Designing a minibinder against the bacterial chromosome partition protein Smc

The target was a segment of Smc, a bacterial protein that helps organize and separate chromosomes. The site lay along its helices, where leucines and alanines formed a greasy strip bordered by charged side chains.

Target sequence: MNDTRRKAIAAHLEALSELRSRLESFRDELDDLRTEESDAFEAMPESLQASERGQASEEAASKLEDASSELDDAISAIESAESGLEDAQA

Starting binder, a three-helix design of 91 residues: MSEIQRAIRRLARALEASGAEEALDSLEEFLEELLKEFEKIAKKAKKDGDKDAEKRSKRIVKVIRELLEFLRELKQHARETQRLIDSLAND

Folding the sequences together gives this model.
Amino acid sequence: MNDTRRKAIAAHLEALSELRSRLESFRDELDDLRTEESDAFEAMPESLQASERGQASEEAASKLEDASSELDDAISAIESAESGLEDAQA
Amino acid sequence: MSEIQRAIRRLARALEASGAEEALDSLEEFLEELLKEFEKIAKKAKKDGDKDAEKRSKRIVKVIRELLEFLRELKQHARETQRLIDSLAND
């Protein structure tokens, strides 16, 4: 009973770590895309930066920043679950 | 197919047991709205002939779709796995 429970908790910890790693990879990919958007804006001539295209590029970067924040929140929830399971093993 | 599905099932069981599913539901809802916004941005860029913006927004759409598909498959397999576990526990 105690050994079976200990093994189940260890398996859950491993699975949660894999899920967190996958979400971290997605967040990193979206951050790369946010940087590309910001670089595209900065490369525009001043007249284009003030235009609808410039403002759309700036807004896109802002939306990607929001996505990274939402992913960080989800990642933090998983980290808290991992911590709770680690405490259960003590 | 079987290796990835086994990994997803394992992750789904850990997610349900930990109580983190609510946080992933919130993320999914946010991403569904974000996907619609970037699909509009991609269509606008195509209409305007802005090929660089179209390319960037399509890559963003692709990443968001992949993440949504991952979250949806995770939840589907968690439900199927839980039903099997409950069935076995009643024997």

Every structure and binding effect described here was a computational prediction, not a measurement. Each variant was built on and compared with the best design so far, which I call the template. At the outset, binder helices 2 and 3 made the contacts, with Phe38 against target Ala60, Lys63 and Leu64, for example, and Leu67 against target Phe26 and Leu71.

The first variant had glutamine in place of Arg10, in binder helix 1, and its computed binding was essentially unaltered. The arginine had no steady partner, and the glutamine only grazed target Ala11, His12 and Ala15, so there was apparently little to gain or lose. The starting design remained the template.

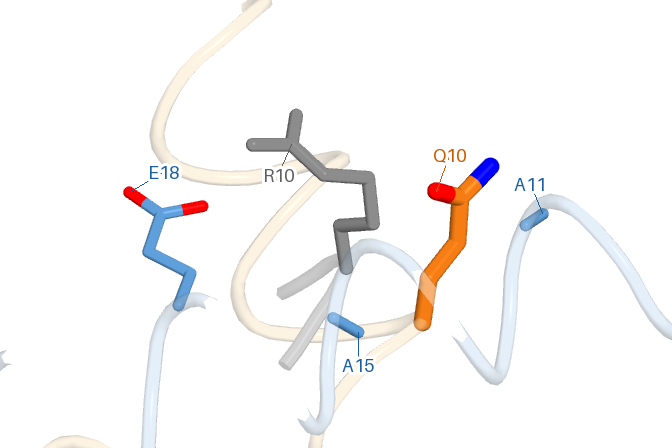
Glutamine in place of binder Arg10 near target Ala11, Ala15 and Glu18, with the old side chain gray, the new one orange and target residues blue. The close-ups each come from a single predicted structure, whose polar contacts are dashed; the description keeps to bonds found in a majority of the models.

When that same glutamine was modeled together with glutamate in place of Ile4, also in helix 1, the complex was stabilized. Ile4 had made no lasting contact, whereas Glu4 lay against target Met1 and Arg5 and formed a salt bridge with the arginine. Gln10 now rested on target Ala88. Since the glutamine had done little alone, the acid beside a positive charge was the likelier contributor, though it was never tried by itself. Both substitutions entered the template.

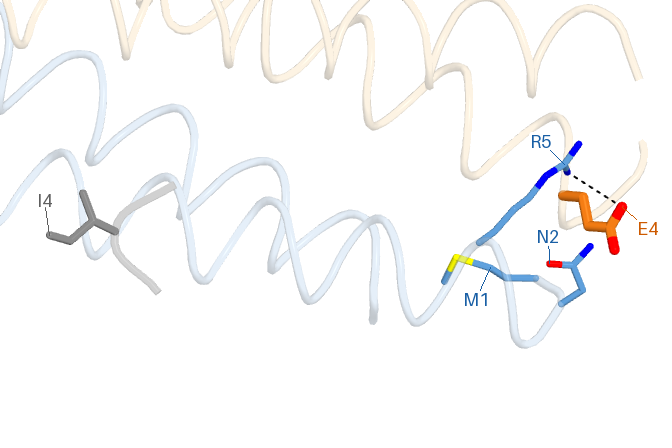
Glutamate in place of binder Ile4, with the old binder laid onto the new pose, beside target Met1, Asn2 and Arg5.

With glycine in place of Arg56 and methionine in place of Leu67, both in helix 3, binding dropped sharply, per the model. Arg56 had touched target Glu36 and paired with Glu37, and glycine did neither. Met67 kept the leucine's partners, target Phe26 and Leu71, while binder Glu4 lost its salt bridge. Glycine may have loosened the helix, or methionine may have fitted less snugly, but the two could not be separated. The template stayed.

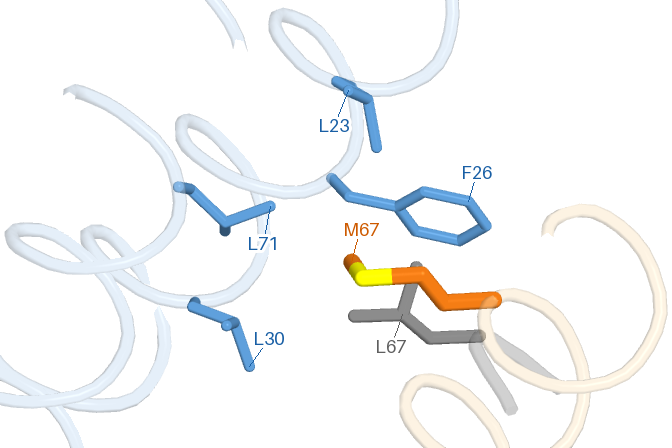
Methionine in place of binder Leu67, among target Leu23, Phe26, Leu30 and Leu71.

After threonine went in place of Leu74 and asparagine in place of His77, further along helix 3, the predicted affinity was about the same. Thr74 still reached target Leu19 but not Leu23. Asn77 gave up the histidine's hydrogen bond to target His12 and its packing on Ala15 and Leu19. The contacts did not explain why those losses cost so little. Neither substitution was kept.

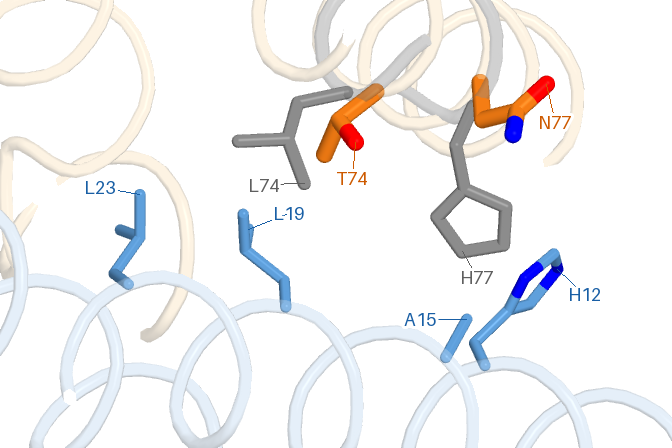
Asparagine in place of binder His77 and threonine in place of Leu74, near target His12, Ala15, Leu19 and Leu23.

For tryptophan in place of Ala23, in helix 2, the predicted call was reduced binding. The alanine had just brushed target Ala74 and Ala77. Tryptophan packed on Ala74, but binder Ser18 came off target Ser80 and Ala81, and the Glu4 salt bridge disappeared. The large ring probably propped apart helices that sat close together here, and it was dropped.

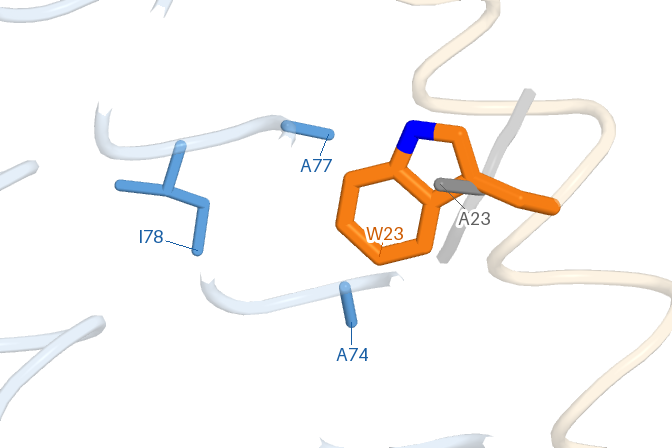
Tryptophan in place of binder Ala23, facing target Ala74, Ala77 and Ile78.

Leucine in place of Phe70, in helix 3, looked like a wash in the model. It touched the same target residues as the ring had: Leu19, Arg22, Leu23 and Phe26. Elsewhere, binder Glu73 gained a salt bridge to target Arg22 while Glu4 lost its own. An aliphatic side chain seemed able to cover this patch too, but the template kept phenylalanine.

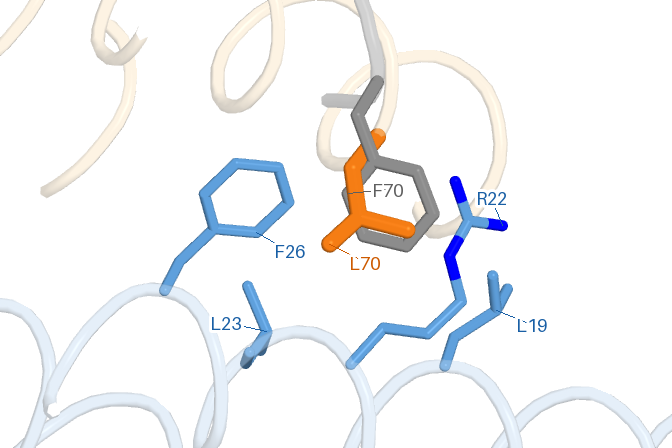
Leucine in place of binder Phe70, against target Leu19, Arg22, Leu23 and Phe26.

Computed binding was also little changed with glutamine in place of Glu37 in helix 2 and valine in place of Ile60 in helix 3. Gln37 still lay against target Lys63, without the salt bridge, and Val60 retained the isoleucine's contacts with target Leu33 and Leu64. Exposed charge pairs often contribute little because water competes for them, which may have applied here. The pair was not carried forward.

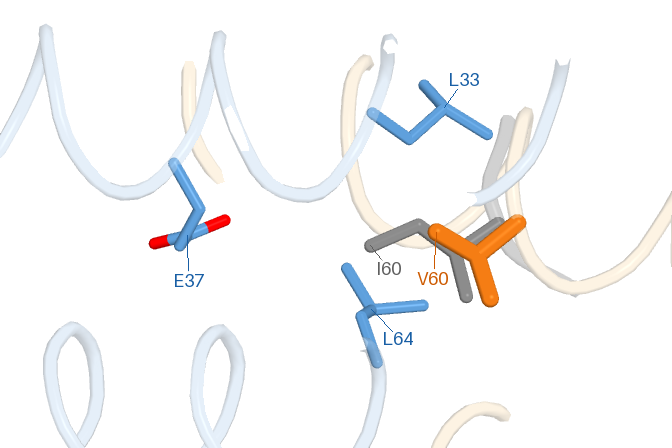
Valine in place of binder Ile60, near target Leu33, Glu37 and Leu64.

When methionine was modeled in place of Leu11, in helix 1, the complex became more stable. Leucine had reached only target Leu85, while methionine also reached Ile9, Ala88 and Gln89. Binder His77 picked up a hydrogen bond to the backbone of target His12 and a contact with Leu16. The longer, unbranched side chain plausibly filled the space where the two ends of the target met. This variant became the template.

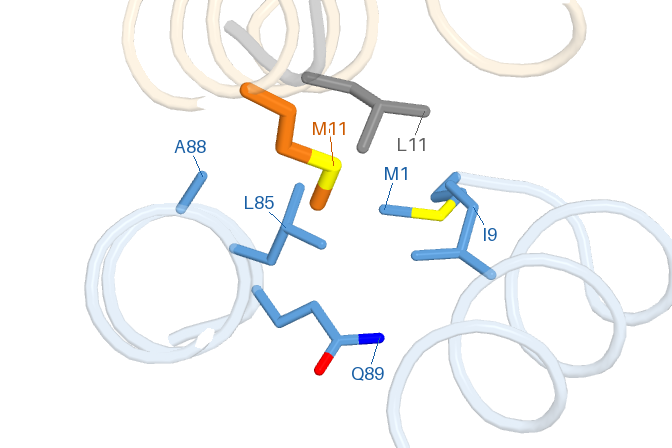
Methionine in place of binder Leu11, among target Met1, Ile9, Leu85, Ala88 and Gln89.

With methionine in place of Glu66, in helix 3, binding held steady, per the model. Both side chains leaned on target Phe26 and found no other partner. The glutamate's carbon stem may already have supplied what packing this position offered, and it stayed in the template.

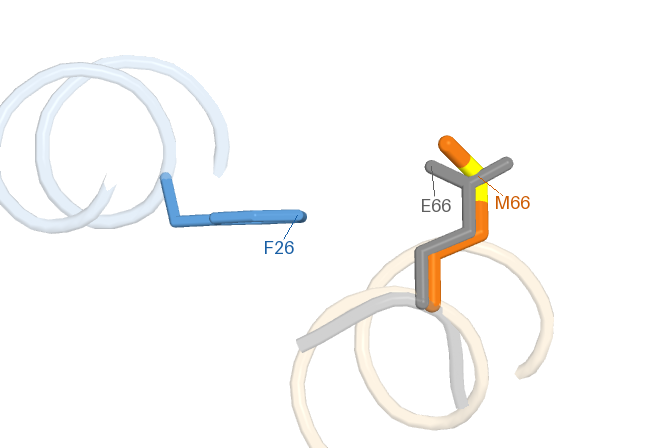
Methionine in place of binder Glu66, beside target Phe26.

After leucine went in place of Glu66 and phenylalanine in place of Leu74, the predicted affinity was lower. Leu66 simply kept the contact with target Phe26. Phe74 held on to target Leu19 but traded Ile78 for Ala15, while binder Phe70 lost target Leu23 and His77 lost its backbone hydrogen bond. A ring crowding its neighbors would fit that pattern, although neither substitution was tested alone. Both were discarded.

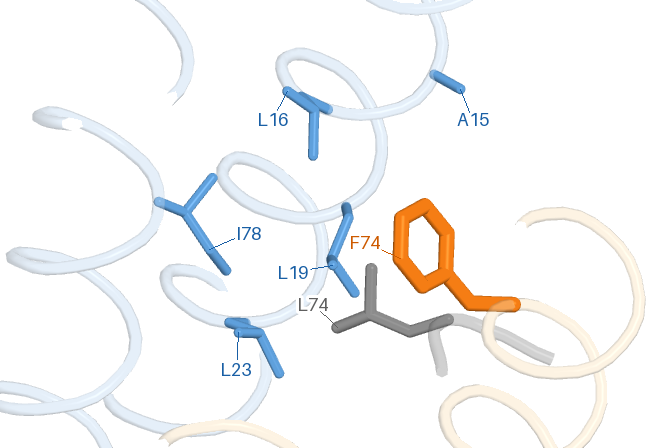
Phenylalanine in place of binder Leu74, near target Ala15, Leu16, Leu19, Leu23 and Ile78.

For tryptophan in place of Leu88, late in helix 3, plus serine in place of the terminal Asp91, the predicted call was enhanced binding. Trp88 kept the leucine's contacts with target Arg5 and Ile9 and added Ala8, which binder Leu84 ceased to touch. Ser91 replaced a salt bridge to target Arg5 with a hydrogen bond. A broad ring could suit the flat surface formed by an alanine and an arginine stem, but the credit belonged to the pair. Both joined the template.

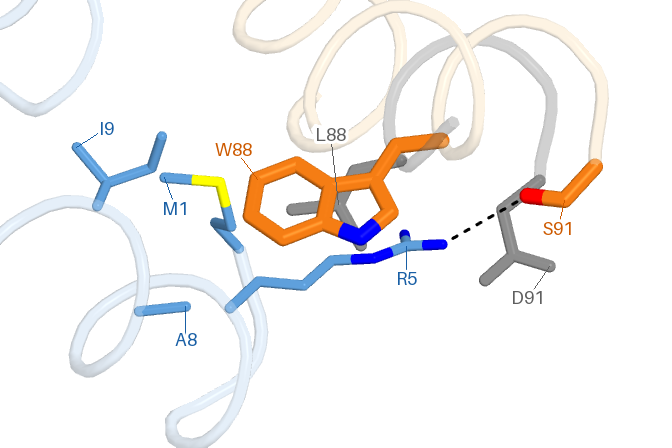
Tryptophan in place of binder Leu88 and serine in place of Asp91, near target Met1, Arg5, Ala8 and Ile9.

The variant with aspartate in place of Glu37 and threonine in place of Leu74 looked like a step backward in the model. Asp37 preserved the salt bridge to target Lys63. Thr74 kept target Leu19 but lost Ile78, binder His77 let go of target His12, and Glu73 lost its pairing with target Arg22. Threonine had been tolerated alongside Asn77 on an earlier template, so any cost from it presumably depended on context, and aspartate, a poor helix former, could also have mattered. The template was unchanged.

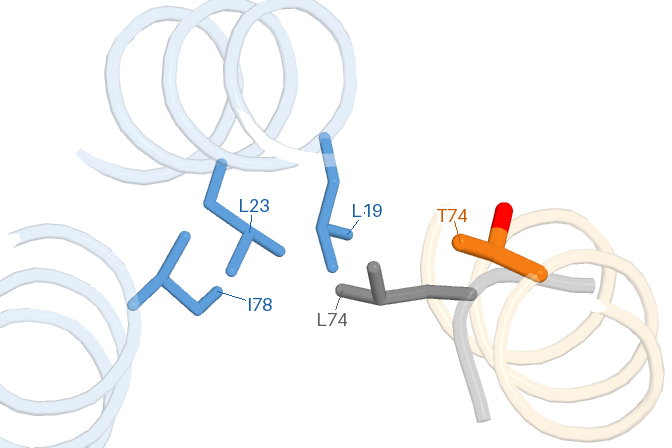
Threonine in place of binder Leu74, near target Leu19, Leu23 and Ile78.

Phenylalanine in place of binder Ser57, in helix 3, gave much the same computed binding. The serine had no stable contact, and the ring settled against target Glu37. A charged surface likely offered it little hydrophobic burial, and it was not adopted.

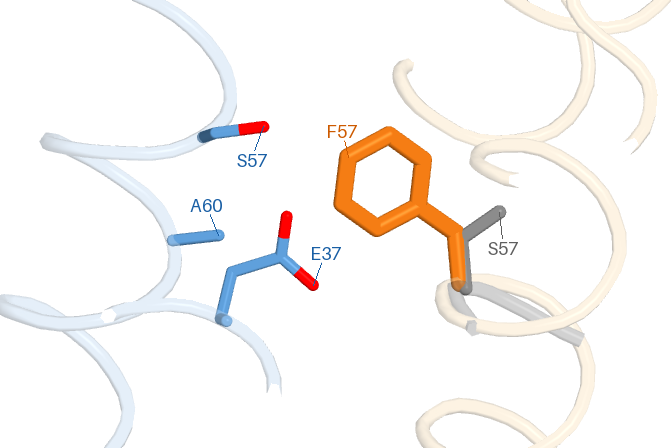
Phenylalanine in place of binder Ser57, near target Glu37, Ser57 and Ala60.

When valine in place of Leu15 in helix 1 and methionine in place of Glu80 in helix 3 were modeled, the complex was destabilized. Leu15 had only skimmed target Ala81, and valine packed on Leu85 instead. Glu80 had skimmed target His12, and methionine found no steady partner. Binder Met11 lost target Met1 and Gln89, and the Glu73 salt bridge went too, suggesting an indirect shift in how the helices sat. Neither substitution was retained.

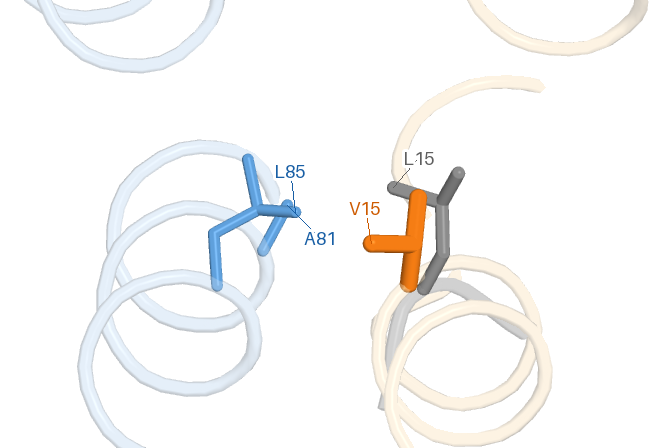
Valine in place of binder Leu15, near target Ala81 and Leu85.

With isoleucine in place of Glu4 and leucine in place of Phe70, binding fell, per the model. Ile4 still touched target Met1 but could form neither the salt bridge to Arg5 nor the hydrogen bond to the Asn2 backbone. Leu70 lost target Leu19, and binder Leu67 lost target Leu71. Leu70 alone had been neutral on an earlier template, which cast suspicion on removing the glutamate without proving it responsible. The template stood.

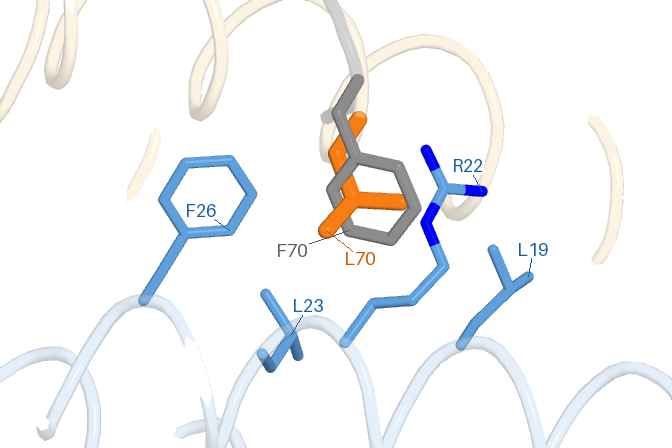
Leucine in place of binder Phe70, near target Leu19, Arg22, Leu23 and Phe26.

After isoleucine went in place of Leu24 in helix 2 and leucine in place of Arg56, the expected affinity was about the same. Leu24 had brushed target Ala74 and Ile78, and isoleucine brushed only Ile78. Leu56 still lay against target Glu36 and Glu37, without the salt bridge. That suggested the large drop with Gly56 and Met67 had involved more than a missing charge. These substitutions were left out.

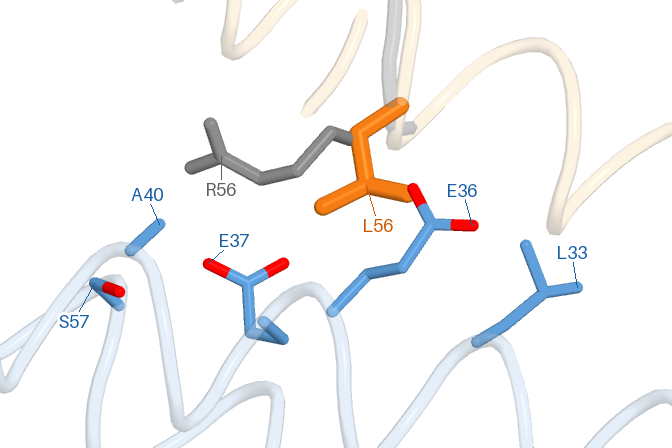
Leucine in place of binder Arg56, near target Leu33, Glu36, Glu37, Ala40 and Ser57.

The best design overall was therefore the template carrying Glu4, Gln10, Met11, Trp88 and Ser91. It was predicted to bind far better than the starting design, with a confidently modeled interface.

Final binder sequence: MSEEQRAIRQMARALEASGAEEALDSLEEFLEELLKEFEKIAKKAKKDGDKDAEKRSKRIVKVIRELLEFLRELKQHARETQRLIDSWANS

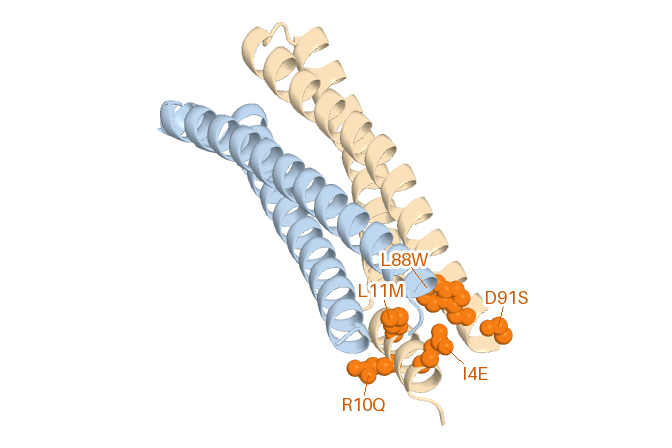
The final complex, with the target pale blue, the binder pale orange and side chains that differ from the start as orange spheres.

Taken together, the predictions favored a continuous hydrophobic face along the target's helices. Binder Leu27, Phe30, Leu34 and Phe38 covered the stretch from target Ala60 to Leu71, while Ile60, Val63, Leu67, Phe70 and Leu74 followed target Leu33, Leu30, Phe26 and Leu19. Near the target's ends, they favored an acid at binder position 4 beside target Arg5, a long flexible hydrophobe at 11 between target Ile9 and Leu85, and tryptophan at 88 paired with serine at 91.

They also favored keeping binder position 23 small and position 74 a leucine. The things to avoid were bulk where the helices sat close and the pairing of Gly56 with Met67. Extra hydrophobic side chains at binder positions 57 and 66 brought no predicted gain, and the salt bridges from binder positions 37 and 56 appeared dispensable in variants that preserved the packing there.